# Binding the exposed strand of a DUF4286 family protein

A leucine projects from a strand of our target, a DUF4286 family protein from Alphaproteobacteria, and the starting binder gathers hydrophobic side chains around it. This 92-residue minibinder pairs its second strand with that target strand and lays its third helix across the neighboring sheet.

Target sequence: MKYARVINIELKSSQDLEIFYKKWEKWLPENMPKAVSRTLVRTSPNSTLMMAVYESEEIAESAREVVQKFFDLASEHMHDVVELHGEVMLD

Starting binder sequence: SGEELTVEEVLSRLREALDEFGREPGPSRDEVLREMREIKRRVRRTGIRVRVIIPPDPEASDEEEARRLVRILRRVAVLLRFMDRLQGRESQ

Here is the predicted structure of the unmutated complex.
Amino acid sequence: MKYARVINIELKSSQDLEIFYKKWEKWLPENMPKAVSRTLVRTSPNSTLMMAVYESEEIAESAREVVQKFFDLASEHMHDVVELHGEVMLD
Amino acid sequence: SGEELTVEEVLSRLREALDEFGREPGPSRDEVLREMREIKRRVRRTGIRVRVIIPPDPEASDEEEARRLVRILRRVAVLLRFMDRLQGRESQ
């Protein structure tokens, strides 16, 4: 069963968002497991919404651990995070 | 890192703060309470797991913390409706 994760991040400023994205862009290919899809949207000058679909809950859970490591490394740029996740029922 | 909270923990903190917050302009106390009930109902019905990470601010007043929690609550509500579509929660 495919598994979705939606992450909304409030950054401290638009400059912090740019720095955050540059770090994420480098982190992603070397650390993150393969996703069925992954889309990152800038939803305001200082906020983002990331939507990711994984082949299974197990893969999604391993990805979460890697993302937590990234959040620790980028925490100085971040204000707060809301994360939702669940099974994909229709795609 | 920040404090990691479930949606239930965020709602609990906001409930405790509402008496102080209810004297402020912005969303009415009744409106906030309705949103809180809807979020609880939706989470229970759908099984969507919610995680909130809030960096601590020991210098924040109770009022500032309550406003922050309301903003977070509204983001959770919007995201829950969005996530509902991905789960196909149109059925009754």
């Amino acid at each position: 069963m495919k598994y979705a994760r939606v992450i909304n991040i409030e950054l401290k400023s638009s400059q912090d968002l740019e720095i955050f994205y540059k770090k994420w862009e480098k982190w992603l290919p070397e650390n993150m497991p393969k996703a069925v899809s992954r889309t990152l949207v800038r939803t305001s000058p200082n906020s983002t919404l990331m939507m990711a679909v994984y082949e299974s809950e197990e893969i999604a859970e391993s990805a979460r651990e890697v993302v937590q490591k990234f959040f620790d490394l980028a925490s100085e740029h971040m204000h707060d995070v809301v994360e939702l996740h669940g099974e994909v029922m229709l795609d | 890192s920040g404090e990691e909270l479930t949606v239930e923990e965020v709602l609990s903190r906001l409930r405790e703060a509402l008496d102080e917050f209810g004297r402020e302009p912005g969303p009415s106390r009744d409106e906030v309470l309705r949103e809180m009930r809807e979020i609880k109902r939706r989470v229970r019905r759908t099984g969507i797991r919610v995680r909130v990470i809030i960096p601590p601010d020991p210098e924040a007043s109770d009022e500032e913390e309550a406003r922050r929690l309301v903003r977070i609550l509204r983001r959770v509500a919007v995201l829950l409706r969005f996530m509902d579509r991905l789960q196909g929660r149109e059925s009754q």

All structures and binding changes here come from computer prediction, with nothing measured at the bench. Mutations are always in the binder, and each candidate is built from and compared with the best design so far.

## The face of the target's sheet

The first candidate combines E4K in strand 1 with I72H in helix 3, and it is predicted to weaken binding. In the starting binder, E4 only grazes target Q68, while I72 lies at the fringe of target D80 and V82. The mutant cannot be placed reliably on the target, so its contacts are unknown. Either the charge reversal or the more polar histidine could be responsible.

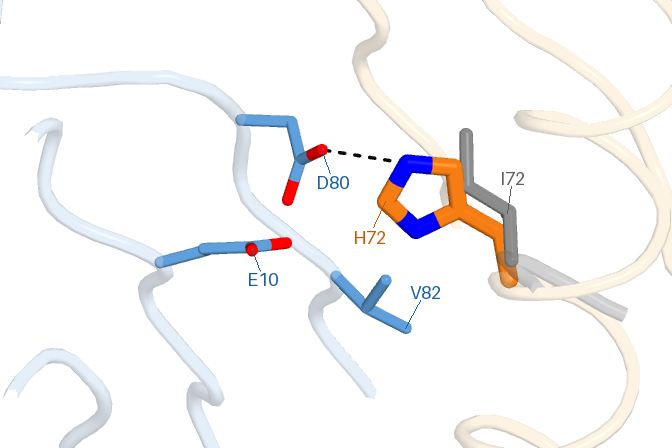
Binder mutation I72H, with the old side chain in gray, the new one in orange, and target E10, D80 and V82 in blue. Each close-up shows one of several predicted models, with close polar atoms joined by dashes; only those that persist from model to model count as bonds in the text.

With V76R and Q87I, both in helix 3, the modelled interaction gets weaker. Binder V76 originally rests against target V82, and binder Q87 against target M89. No dependable arrangement emerges for the new complex. A long, charged arginine is plausibly a poor partner for valine, but its effect cannot be separated from that of Q87I.

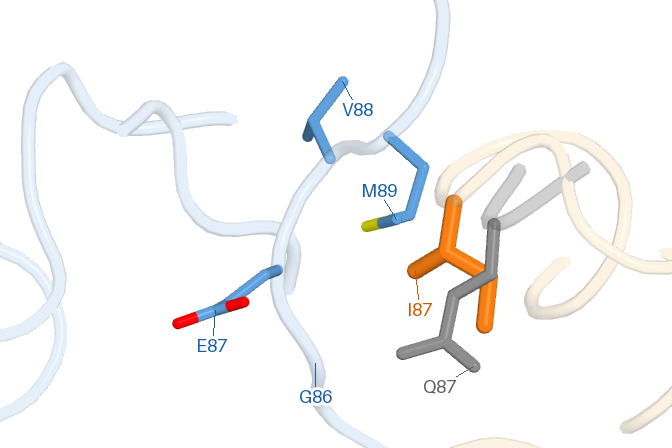
Binder mutation Q87I beside target G86, E87, V88 and M89.

V50R, alone in strand 2, is predicted to weaken binding. Binder V50 belongs to the hydrophobic cluster around target L84, the leucine we began with. The mutant's position on the target is uncertain, but a reasonable inference is that this cluster has trouble accommodating arginine's length and charge. We keep the starting design.

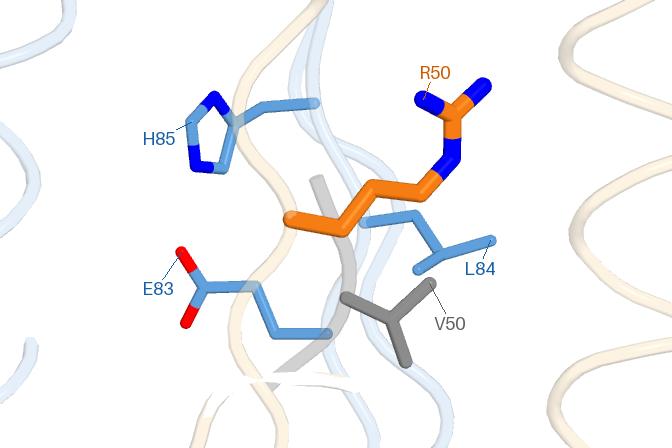
Binder mutation V50R with target E83, L84 and H85.

Next door in strand 2, R49Y leaves predicted binding about the same. The arginine hydrogen-bonds to target Y3 and forms a salt bridge with target E57. Tyrosine gives these up, yet still lies against target H85 and keeps the backbone hydrogen bond to it. Elsewhere, binder M83 loses contact with target A4. Backbone pairing seems to matter more here than arginine's polar contacts, and the mutation is not retained.

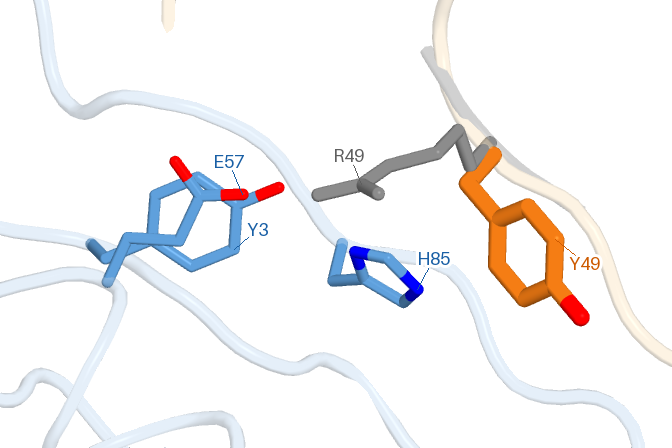
Binder mutation R49Y with target Y3, E57 and H85.

## Helix 3 and the scaffold behind it

D84E in helix 3 is predicted to strengthen binding greatly. Neither the aspartate nor the glutamate holds a steady contact with the target, and the mutation adds just a methylene group while preserving the charge. Binder R49 gains a hydrogen bond to target H85, but the contacts do not really explain so large an effect. This candidate becomes the best design so far.

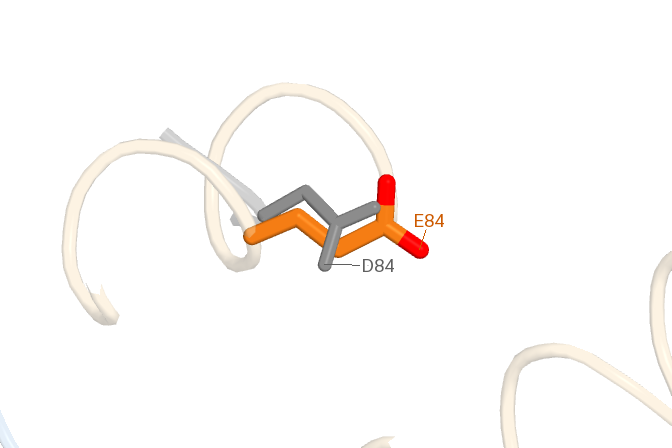
Binder mutation D84E, with no target residue near enough to be drawn.

With G22A, in a binder loop, the modelled interaction is essentially unchanged. Alanine generally restricts a backbone more than glycine does, but neither residue has a lasting contact with the target here. The glycine stays.

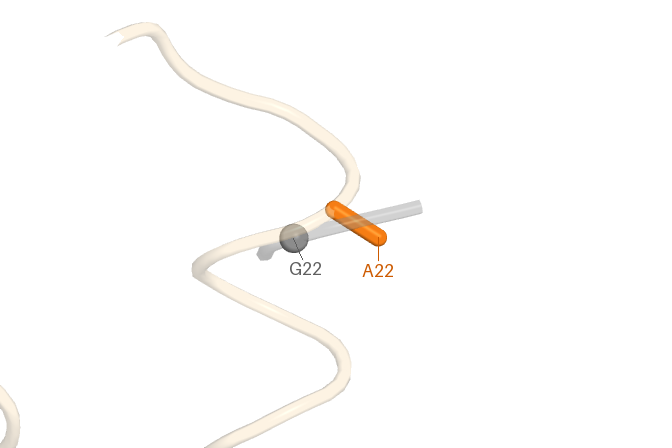
Binder mutation G22A, with no target residue within drawing range.

Back in helix 3, L80V makes the modelled interaction much weaker. Both leucine and valine touch target L84, so the identity of the partner does not account for the loss. Valine is shorter and branches close to the backbone, so it may fill the cluster less snugly or suit the helix less well. Even an exchange between similar hydrophobic residues can be costly, and we keep binder L80.

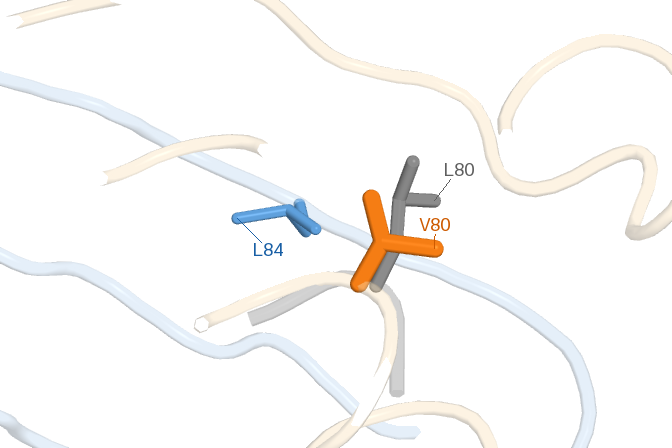
Binder mutation L80V next to target L84.

## Along the paired strands

S1I at the binder's N-terminus, together with I53Y in strand 2, has little effect on predicted binding. Binder S1 only brushes target D72 and S75, whereas isoleucine settles against D72. The tyrosine preserves the side-chain contact and backbone hydrogen bond with target V81, reaches target F71 and M78, and hydrogen-bonds to target D72.

Nearby, binder P55 meets target S75, and binder R75 bonds to the backbone of target N8. Binder R68 trades its salt bridge with target D80 for a hydrogen bond to the backbone of target H79. A busier interface need not be a better one, and neither mutation is carried forward.

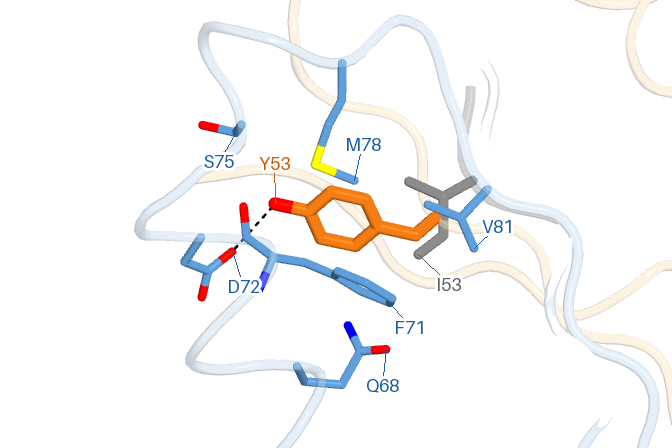
Binder mutation I53Y among target Q68, F71, D72, S75, M78 and V81.

R49I in strand 2 leaves the modelled interaction at about the same strength. In the best design so far, the arginine hydrogen-bonds to target Y3 and H85, leans on H85, and forms salt bridges with target E57 and E61. Isoleucine keeps only the backbone hydrogen bond to H85. As with tyrosine, the side-chain network appears dispensable, though there is no gain to justify replacing it.

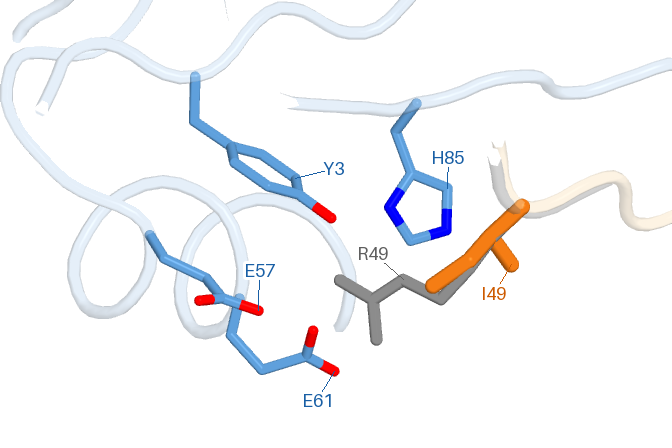
Binder mutation R49I with target Y3, E57, E61 and H85.

The next candidate pairs I48F, in the loop before strand 2, with R49E, and it is predicted to weaken binding sharply. Beforehand, binder I48 sits against target L84 and binder R49 has the network just described. Afterward, the binder cannot be positioned with confidence. Glutamate may be repelled by target E57 and E61, which would explain why uncharged tyrosine and isoleucine are tolerated. However, phenylalanine could also crowd the leucine cluster. Both mutations are dropped.

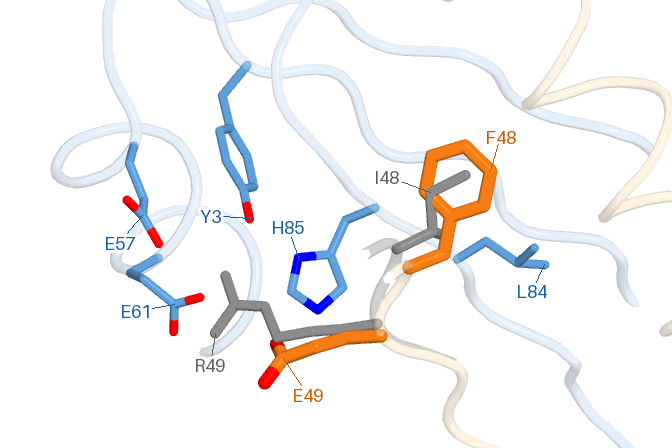
Binder mutations R49E and I48F with target Y3, E57, E61, L84 and H85.

With P55M, in the loop after strand 2, the modelled interaction gets much stronger. The proline touches target H79. Methionine keeps that contact, extends to target S75 and M78, and makes a backbone hydrogen bond with H79. Proline has no amide hydrogen to donate, so replacing it plausibly lets the backbone pairing run farther, while the new side chain adds nonpolar contact. Binder R68 also bonds to the backbone of target H79, and binder R75 meets target V82. P55M joins D84E in the best design so far.

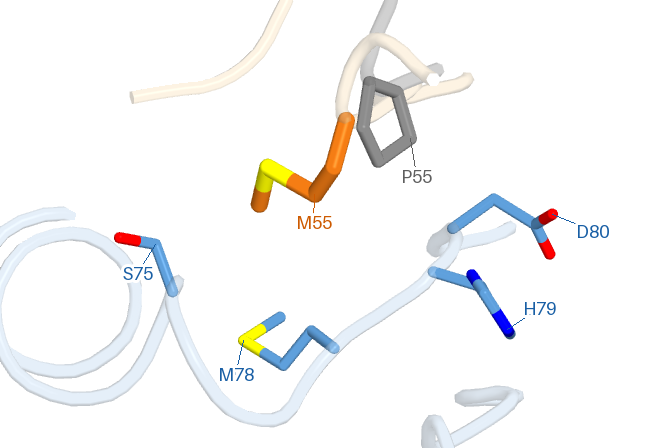
Binder mutation P55M with target S75, M78, H79 and D80.

## Helix 1 and the surroundings of strand 2

A17L in helix 1 is predicted to weaken binding. Neither side chain engages the target steadily. Elsewhere, binder Q87 gains a hydrogen bond to the backbone of target E87, while binder V76 loses touch with target V82. The larger leucine may shift the binder's internal packing, although the contacts do not establish a cause. The alanine is retained.

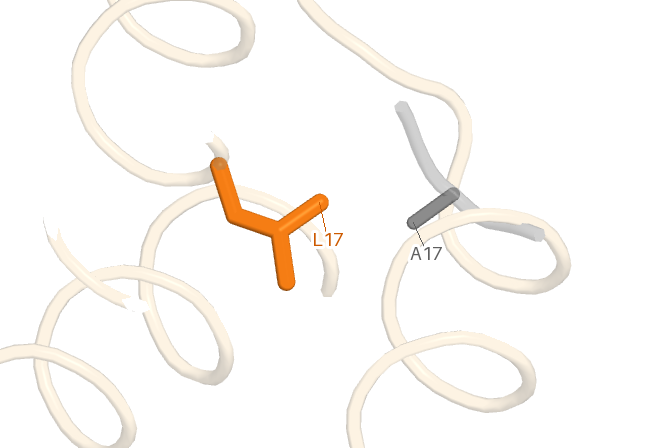
Binder mutation A17L, with the old binder laid onto the new pose and no target residue close enough to be drawn.

Combining I53V in strand 2 with I72L in helix 3 makes the modelled interaction far weaker. In the best design so far, binder I53 touches target F71 and V81. Valine keeps the contact and backbone bond with V81 but no longer reaches F71. At binder position 72, either residue lies against target D80. Losing the aromatic partner is a plausible cause, especially as the tolerated tyrosine also reaches it, but I72L may contribute. Neither mutation is kept.

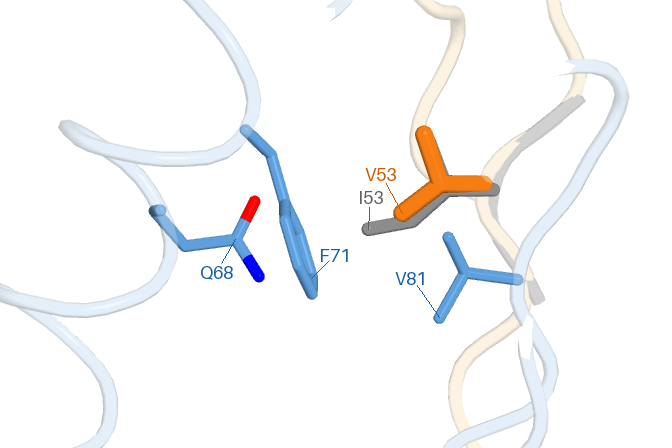
Binder mutation I53V with target Q68, F71 and V81.

M55I, in the loop after strand 2, makes no appreciable difference to predicted binding. Isoleucine loses target S75 but retains the contacts with target M78 and H79, including the backbone hydrogen bond. Binder R49 also picks up a hydrogen bond to target Y3. This suggests that the advantage over proline lies in features that methionine and isoleucine share. We continue with methionine.

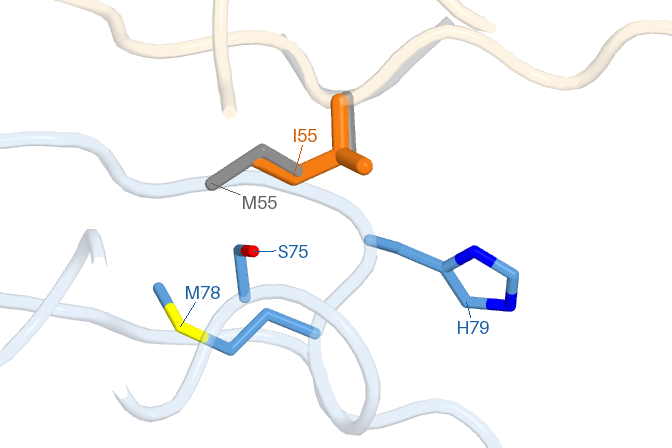
Binder mutation M55I beside target S75, M78 and H79.

With E4Q in strand 1 and R51L in strand 2, the modelled interaction holds roughly steady. Binder E4 has no stable partner, whereas glutamine hydrogen-bonds to target Q68. Binder R51 forms a salt bridge with target E83 but also lies against the positively charged target R64. Leucine removes both the attraction and the likely repulsion, while staying in contact with E83 and keeping the backbone bond to it. Binder R49 loses a hydrogen bond to target H85. Gains and losses may cancel, and the pair is set aside.

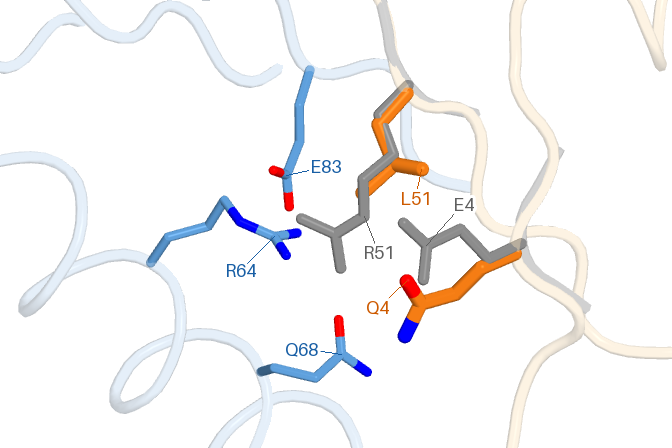
Binder mutations R51L and E4Q with target R64, Q68 and E83.

I54V in strand 2 is predicted to leave binding much as it is. Both residues only skim target H79 and D80, so trimming a methyl group probably removes little from the interface. The isoleucine stays.

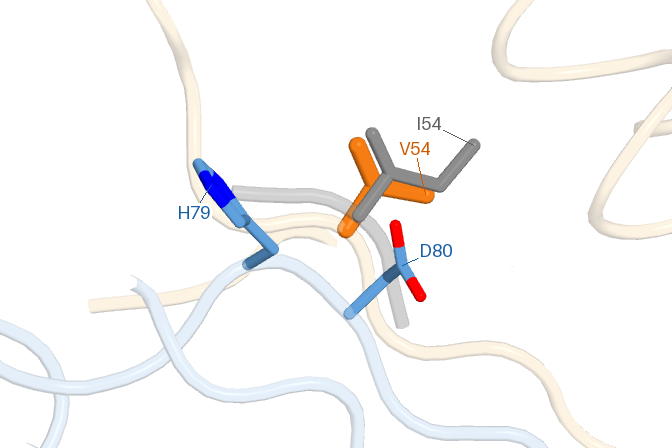
Binder mutation I54V near target H79 and D80.

## Along the contact face of helix 3

R68L and F82Y, both in helix 3, are together predicted to strengthen binding. Binder R68 has a salt bridge with target D80 and a hydrogen bond to the backbone of target H79, whereas leucine simply nestles against H79. At binder position 82, tyrosine covers target V6 and M51 just as phenylalanine does.

Elsewhere, binder M83 gains contact with target A4, and binder I72 parts from target D80. Binder R49 loses its salt bridge with target E57 and a hydrogen bond to target H85, though the backbone pairing survives. Better nonpolar fit may outweigh the lost polar contacts, but neither mutation is tested alone. Both are carried forward.

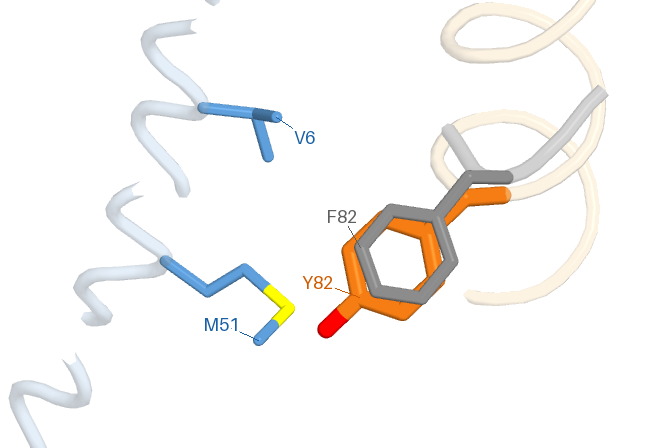
Binder mutation F82Y with target V6 and M51.

## The interface as a whole

The best design overall carries P55M, R68L, F82Y and D84E. It is predicted to bind far more strongly than the starting design, and its interface is modelled with confidence.

Final binder sequence: SGEELTVEEVLSRLREALDEFGREPGPSRDEVLREMREIKRRVRRTGIRVRVIIMPDPEASDEEEARLLVRILRRVAVLLRYMERLQGRESQ

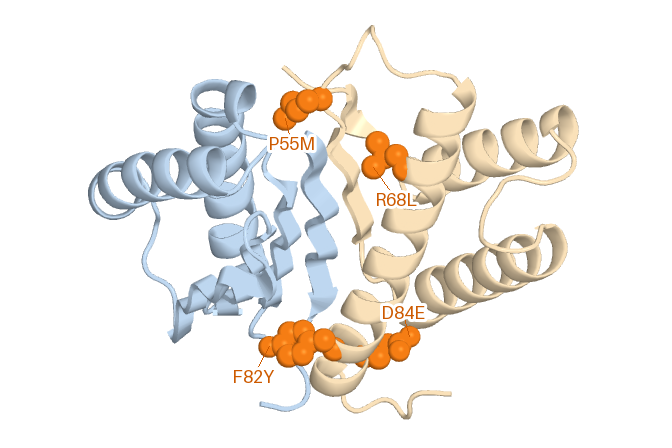
The whole final complex, with the target in pale blue, the binder in pale orange, and the side chains that differ from the start as orange spheres.

The predictions favor a binder that extends the target's sheet. Binder positions 49, 51, 53 and 55 make backbone hydrogen bonds with target H85, E83, V81 and H79, respectively. Position 49 accepts arginine, tyrosine or isoleucine, and position 51 accepts leucine, at least alongside E4Q. Position 53 appears to need enough length to reach target F71. Position 55 is best served by a hydrophobic residue with a free backbone amide, such as methionine or isoleucine.

They also favor a close hydrophobic fit over the sheet. Binder I48, V50, L79, L80 and M83 surround target L84, and an aromatic ring at binder position 82 covers target V6 and M51. Around this core, binder L68 touches target H79, binder R75 makes polar contacts with target N8 and D80, and the backbone of binder L86 bonds to target M89 and L90. Glutamate is preferred to aspartate at binder position 84, for reasons the contacts leave open.

In the binder, the predictions argue against arginine at 50, valine at 80, proline at 55 and leucine at 17. On the less certain evidence of paired mutations, they also discourage arginine at 76, a shorter side chain at 53, and a bulky ring at 48 combined with a negative charge at 49, which faces the target's glutamates.